# A nanobody against a DapH/DapD/GlmU-related protein

A proline in a surface loop, flanked by charged residues and short hydrophobic stretches, marks the site considered here. The target is a DapH/DapD/GlmU-related protein from Actinomycetes, possibly a single domain of it, and the binder is a 122-residue nanobody.

Target sequence: MNFDALFLDTNTVTLGDSVQVGSRVQFVTPIHPIDDVEMRAAGWERSAPIVVGDNVWIAAGVTVCAGVTIGENSVIGSGSVVTRDIPANVLAVGTPCRPVRVLHQPEEPGNPTLGA

Starting nanobody: QVQLVETGGGLVQAGGSLRLSCAASGNTSSINQMGWYRQAPGKQRELVAAITRGGDAGYADSVQGRFTISRDNAKNAVYLQMNSLTPEDTAVYFCNARRPMRSRGERAENYWGQGTQVTVSS

Co-folded model of the target and the binder:
Amino acid sequence: MNFDALFLDTNTVTLGDSVQVGSRVQFVTPIHPIDDVEMRAAGWERSAPIVVGDNVWIAAGVTVCAGVTIGENSVIGSGSVVTRDIPANVLAVGTPCRPVRVLHQPEEPGNPTLGA
Amino acid sequence: QVQLVETGGGLVQAGGSLRLSCAASGNTSSINQMGWYRQAPGKQRELVAAITRGGDAGYADSVQGRFTISRDNAKNAVYLQMNSLTPEDTAVYFCNARRPMRSRGERAENYWGQGTQVTVSS
């Protein structure tokens, strides 16, 4: 083993305020190179952080992949696999997870005070 | 600091089309989402469409199928093609850019344009 190498590549899962995480949700920070067969054969491994914004609901059975940011107020439907960033204020579902619609968020006071 | 400038608003007859443009300038390197909001008189501001740097887009139900958001990452620009307009689409449309939260010490930031008026006459 090389515990020192894994420790130096440690990455975080950062959750904002009021995040709800369903059962069996997985946050997966390791990355293996997909397109570089030689690096993968050599055992190359990196990691990338995951960030979940405020007031996100991640439903049961979701997998969130390395390097993903889920924007605030969004909802991730059950069983989804989140491989790319999700915009704020959307419902997103699927494998791979994609936005399906925007959500009405009356508590989004980052309100454009006109000209702010 | 990010500056957003909208263009393309105006007066159009019902059934017509408009294309809004928004150019971002300043410190744009960490912006991962751009979008359009609108606010009609006497109504709450609502998110109309959002798109990530990767091109994944979401739309409000009221505009799905009629509006298309797109972005040009090289120009730091976002566009809203609005087709089949109705008087209910009359609003001030605001460009939005979001810098995501990176840590609890670096919270999400929103930047807004001045807004551009869209008026759809019957």

All structures and outcomes here are model predictions, so experiments might tell a different story. Residues are numbered sequentially along each chain, without an antibody numbering scheme.

The proline is the target's P87, and the binder's Q33 and T52 rest against it. CDR2 faces the target's R84 and R98, while CDR3 reaches toward its acidic D17, D54 and E72. Both chains have an R98. Every mutation is in the binder, and each candidate is built from and compared with the reference, the best design so far.

## CDR2 and the neighboring loops

What happens with T52S and D56E in CDR2, together with R104G in CDR3?

Result: The candidate comes out behind in the prediction, and the starting design remains the reference. The binder's D56 forms salt bridges with the target's R84 and R98, whereas the longer glutamate only lies against them and P99. Glycine gives up R104's salt bridge to the target's D17 and its hydrogen bonds to the L15 and G16 backbone. S52 still touches the target's P87. The binder's Q44 gains a hydrogen bond to the target's E107, but its G54 loses one to R84. The lost polar contacts probably outweigh the gain.

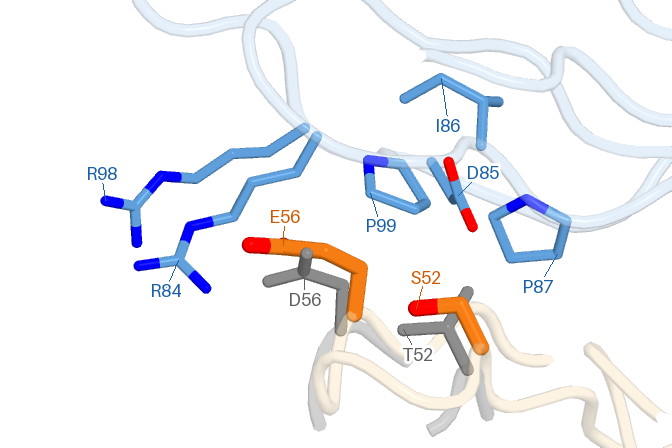
D56E and T52S near the target's R84, P87 and R98, with old side chains in gray, new ones in orange and target residues in blue. In every panel, a dashed line is a polar contact in that particular model; the description keeps to bonds found in a majority of the models.

How does N32G in CDR1 fare alongside M101A in CDR3?

Result: The predicted effect is strongly negative, and no reliable binding arrangement emerges. In the reference, N32 only grazes the target's T69 and D85, while M101 lies against its G16 and V51. Alanine is probably too short to cover that hydrophobic patch, although the glycine could also loosen CDR1.

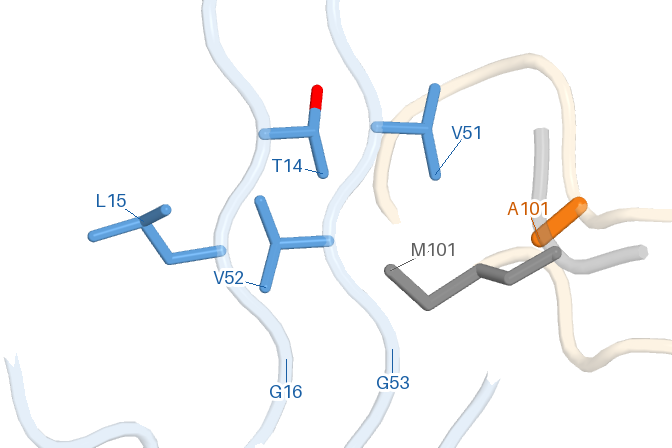
M101A beside the target's T14, G16 and V51.

What about the consecutive CDR2 mutations G55P, D56R and A57S?

Result: This candidate is far inferior by the score, and its position on the target is uncertain. G55 has no lasting contact and A57 hardly reaches the target's P99. D56R, however, puts a positive charge where aspartate pairs with the target's R84 and R98. Repulsion is a likely cause, and proline may also restrict the loop's turn.

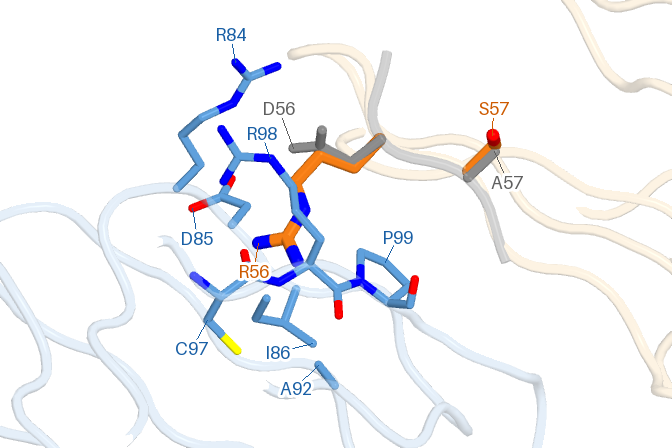
D56R and A57S near the target's R84, R98 and P99, with the candidate superimposed on the reference pose.

What follows from Q33F in CDR1 with R98Y and R104M in CDR3?

Result: The mutations are predicted to destabilize the complex greatly, leaving no dependable pose. Phenylalanine cannot reproduce Q33's hydrogen bond to the backbone of the target's A88. The binder's R98 pairs with the target's E72 and E108, and R104 with its D17, and neither replacement carries a charge. Any of these changes could contribute.

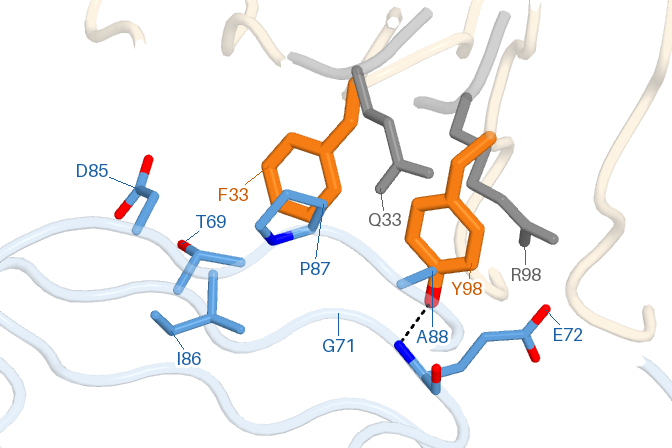
The binder's R98Y and Q33F near the target's E72, P87 and A88.

How does CDR2 respond to T52E and D56P?

Result: The candidate falls far behind in the prediction and cannot be placed with confidence. T52E brings a longer, charged side chain to the target's nonpolar P87, close to its acidic D85. D56P removes the charge that meets the target's arginines and constrains the backbone. Both seem poor chemical matches.

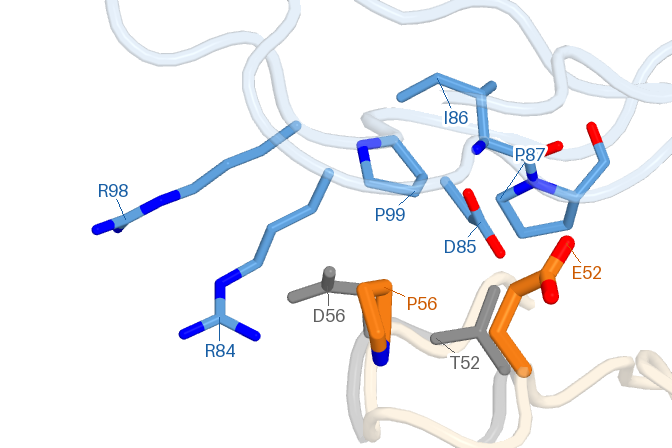
D56P and T52E near the target's R84, D85, P87 and R98.

## CDR1 and the surrounding contacts

What is the effect of Q33W in CDR1 with R102E in CDR3?

Result: It is strongly negative in the prediction, with no trustworthy pose. Tryptophan is much bulkier than Q33 and may not fit against the target's P87 and A88. R102 merely brushes the target's V51, but reversing its charge could matter near an acidic surface.

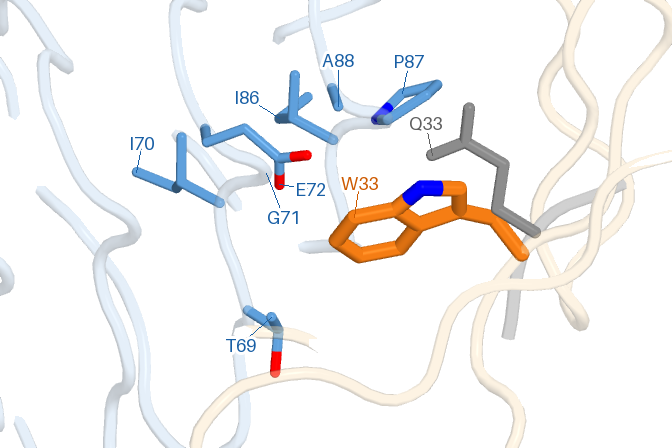
Q33W beside the target's E72, P87 and A88.

Where do the CDR1 mutations N32T and Q33S lead?

Result: By the score, the pair is far inferior, and the docking is unresolved. Serine is polar, but may be too short both to rest on the target's P87 and to reach the A88 backbone. Threonine also puts a branched side chain near the target's T69 and D85, so the cause is not isolated.

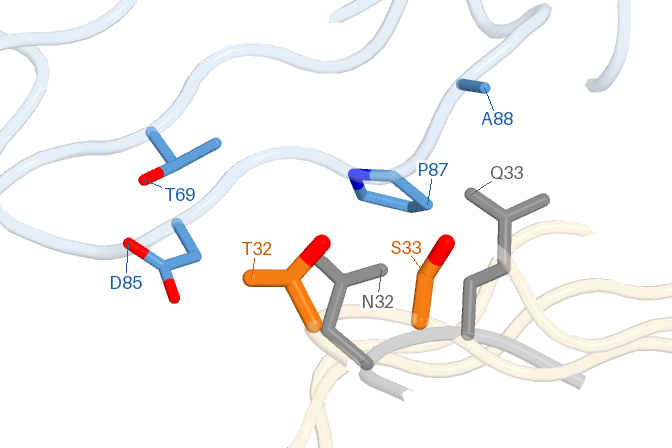
Q33S and N32T near the target's T69, D85, P87 and A88.

What happens with Q33V, Y59S and R107N, one in each CDR?

Result: A large destabilization is predicted, and no convincing pose appears. Valine has no polar group to offer the target's A88, and asparagine lacks the charge that links R107 to the target's D17 and D54. Y59 bonds to the target's V102 backbone to backbone, which serine could in principle also do.

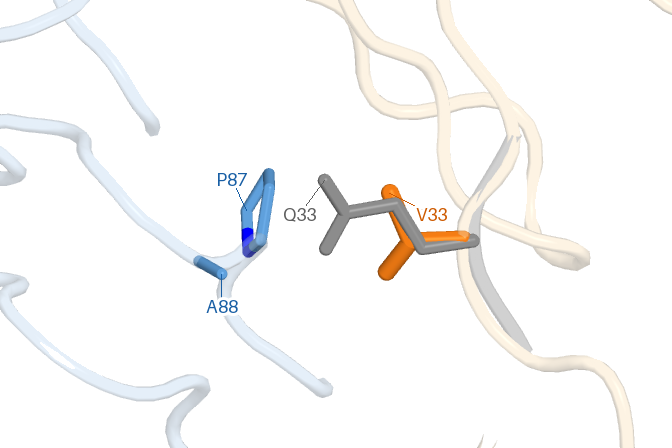
Q33V beside the target's P87 and A88, with the candidate overlaid on the reference pose.

How do P100S and M101G in CDR3 compare with the reference?

Result: They come out far behind in the prediction, without a settled pose. Glycine removes the side chain that covers the target's G16 and V51, echoing the candidate with M101A. P100 only skims the target's T69, but replacing its rigid ring next to a new glycine may leave the loop too flexible.

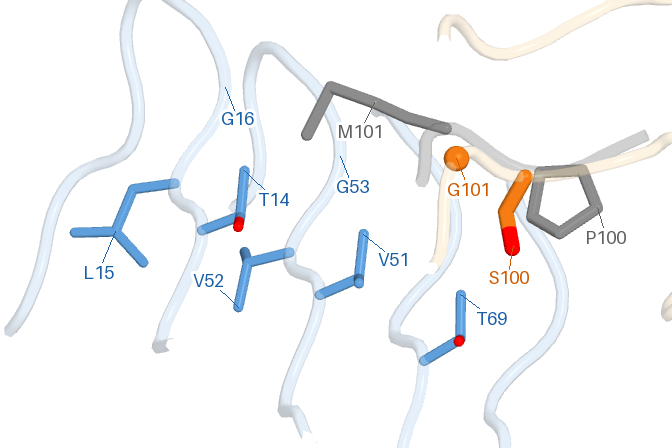
M101G and P100S near the target's G16, V51 and T69.

What about N32K in CDR1 with P100Q in CDR3?

Result: The predicted effect is heavily negative, and the binder's placement is unreliable. Both original residues sit at the fringe of the target's T69, with N32 also near D85. Such faint contacts do not explain the outcome, and a change in loop shape is one possibility.

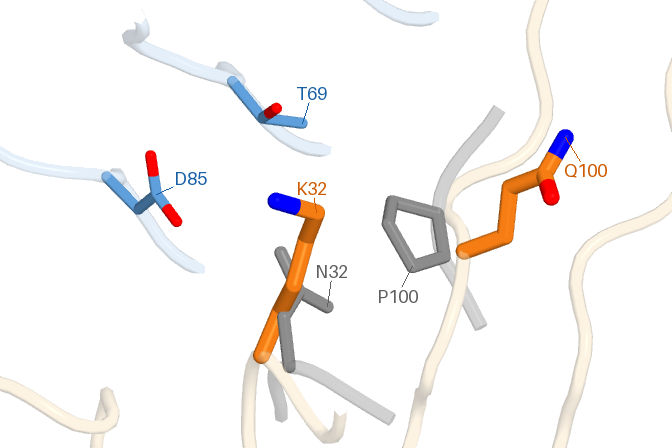
N32K and P100Q near the target's T69 and D85.

What comes of Q33L in CDR1 with R102T and A108L in CDR3?

Result: The candidate is markedly inferior by the score and has no credible pose. Leucine is close to glutamine in size, but its side chain cannot hydrogen-bond to the target's A88. R102 and A108 scarcely touch the target's V51 and E72, respectively, though a leucine at 108 might crowd that acidic neighbor.

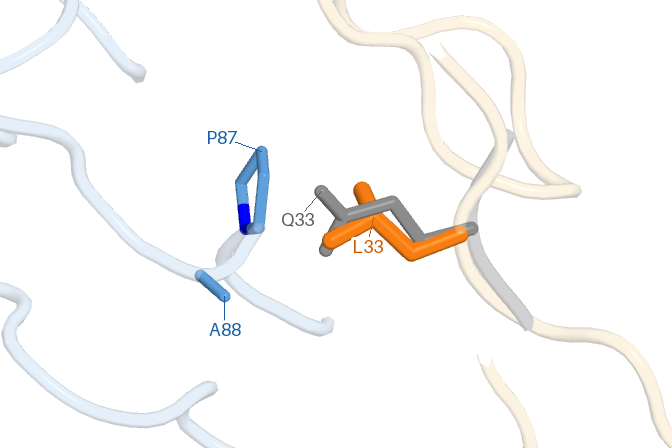
Q33L beside the target's P87 and A88, with the candidate aligned to the reference pose.

## The CDR2 strand and CDR3

How does D56Y in CDR2 fare with A108S in CDR3?

Result: The pair is predicted to destabilize the complex severely, and its pose is uncertain. A108S is a small change near the target's E72, so suspicion falls on the loss of D56's salt bridges to the target's R84 and R98. Glutamate, arginine, proline and tyrosine at 56 all appear in losing candidates, suggesting that both charge and length matter, though none is tested alone.

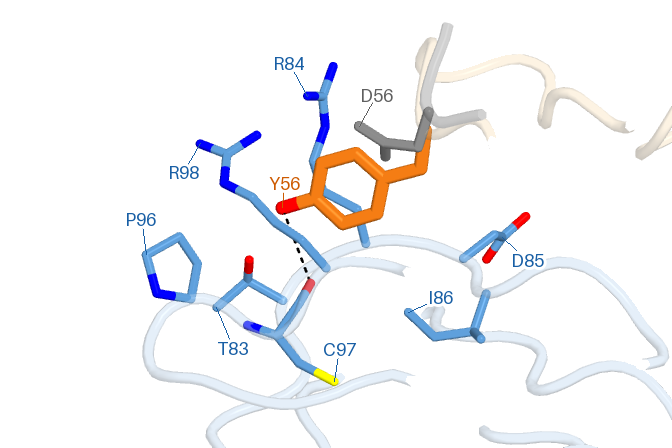
D56Y near the target's R84 and R98.

What do G58A in CDR2 and R107K in CDR3 do?

Result: This candidate comes out ahead in the prediction and becomes the reference, carrying both mutations forward. G58 barely reaches the target's P99 and V102, whereas alanine's methyl group settles against V90. Lysine keeps the salt bridges to the target's D17 and D54. Elsewhere, M101 loses contact with the target's V51, and R104 loses its bonds to L15 and D17. The added hydrophobic contact may account for the gain, but lysine could share the credit.

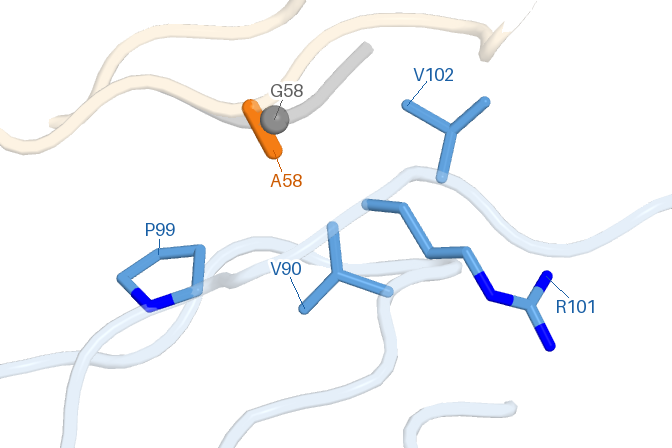
G58A beside the target's V90, P99 and V102.

What happens on adding A57V in CDR2 with P100K and S103N in CDR3?

Result: The predicted effect is strongly negative. K100 keeps the proline's contact with the target's T69, adding a hydrogen bond to the G67 backbone and a salt bridge to D85. Positions 57 and 103 stay marginal. R104 gains contact with the target's T14, but T52 leaves D85 and M101 leaves G16. The new bonds may come at the expense of the loop's shape.

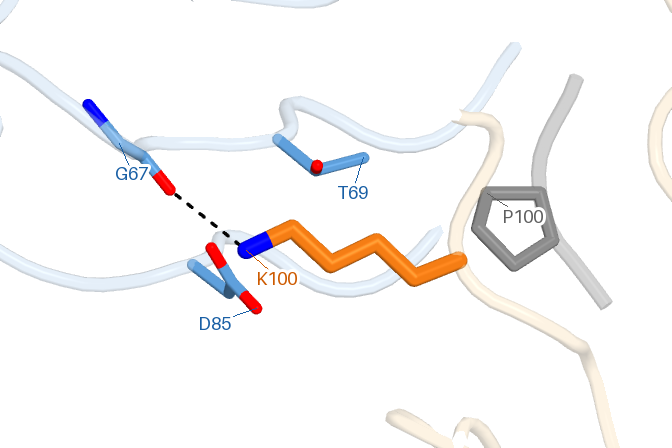
P100K near the target's G67, T69 and D85.

And P100I with S103A, both in CDR3?

Result: The candidate is far inferior by the score. Isoleucine touches the target's G71 as well as T69, and alanine, like serine, only grazes T14, so the contacts do not explain the drop. Serine, glutamine, lysine and isoleucine at 100 all accompany large losses, hinting that proline's backbone constraint matters more than extra contacts.

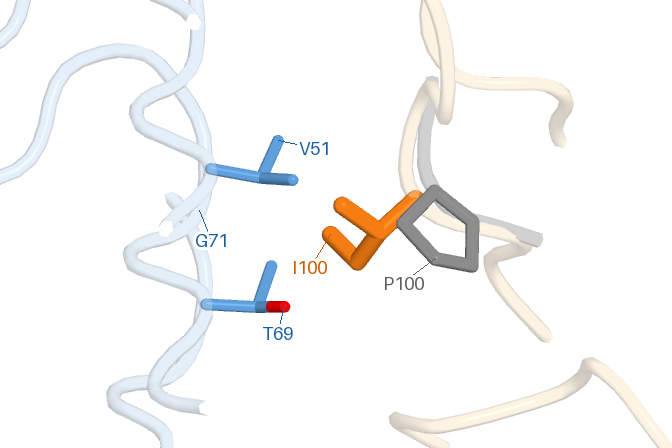
P100I near the target's V51, T69 and G71.

How does CDR3 take R102T and N110Y?

Result: The pair is predicted to stabilize the complex, and both mutations enter the reference. N110 hardly reaches the target's E72, while the longer tyrosine lies against it and forms a hydrogen bond. R102 has no steady contact by now, and threonine only brushes the target's T14 and V51. Nearby, M101 regains V51, S103's backbone bonds to T14, and K107 presses against the target's D54, suggesting a better seated loop. Q33 loses its packing against A88, and T52 against D85. Since R102T also occurs in a losing candidate, its own contribution is unclear.

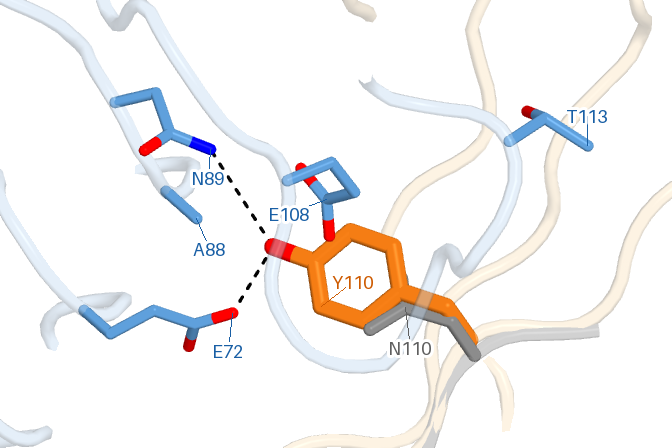
N110Y near the target's E72, A88 and E108.

What results from Q33D in CDR1 with S103L and Y110M in CDR3?

Result: The candidate is superior by the score and becomes the reference with all three mutations. D33 preserves both the contact with the target's P87 and the hydrogen bond to the A88 backbone. L103 keeps the backbone bond to T14 and extends its packing from P49 to V51, a hydrophobic surface that suits leucine. M110 gives up the target's E72 and barely meets E108, so the tyrosine's bond appears dispensable here. The binder's N32 gains a hydrogen bond to D85, and P100 rests on T69. No single mutation can be credited.

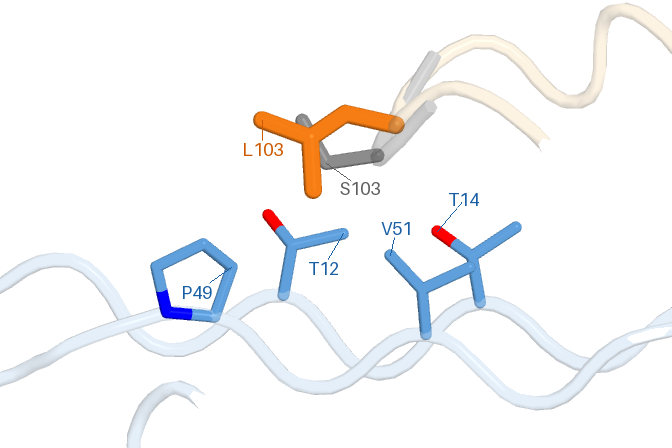
S103L beside the target's T14, P49 and V51.

## The whole interface

This last reference is the best design overall. It comes out far ahead of the start in the prediction, with a confidently modelled interface, and carries Q33D, G58A, R102T, S103L, R107K and N110M.

Final nanobody: QVQLVETGGGLVQAGGSLRLSCAASGNTSSINDMGWYRQAPGKQRELVAAITRGGDAAYADSVQGRFTISRDNAKNAVYLQMNSLTPEDTAVYFCNARRPMTLRGEKAEMYWGQGTQVTVSS

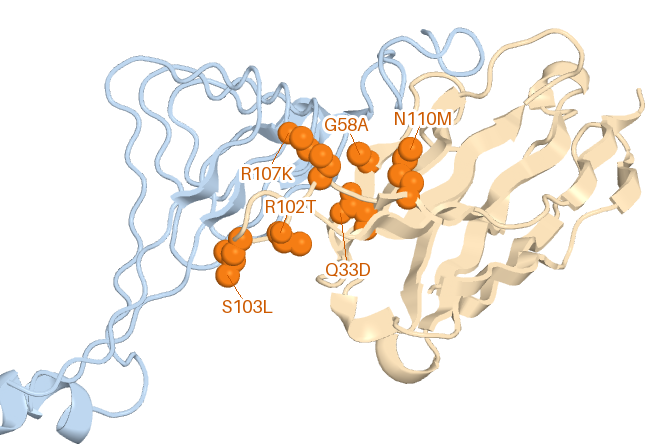
The final complex, with the target in pale blue, the binder in pale orange and side chains that differ from the start as orange spheres.

The predictions favor a binder that matches the target's charges: aspartate at 56 facing the target's R84 and R98, arginine at the binder's 98 facing E72, and lysine or arginine at 107 facing D17 and D54. At 33 they favor aspartate or glutamine, which rest on the target's P87 while bonding to the A88 backbone, with the binder's N32 and T52 alongside.

Hydrophobic contacts complete the modelled interface: alanine at 58 against the target's V90, and methionine at 101 and leucine at 103 around its V51, with proline at 100 probably shaping the loop. The backbones of binder residues 54, 59 and 103 bond to the target's R84, V102 and T14, respectively.

With the caveat that mutations are always tested in groups, the predictions argue against replacing D56 or P100, shrinking M101, removing the positive charge at the binder's 98 or 107, or putting a hydrophobic residue or serine at 33.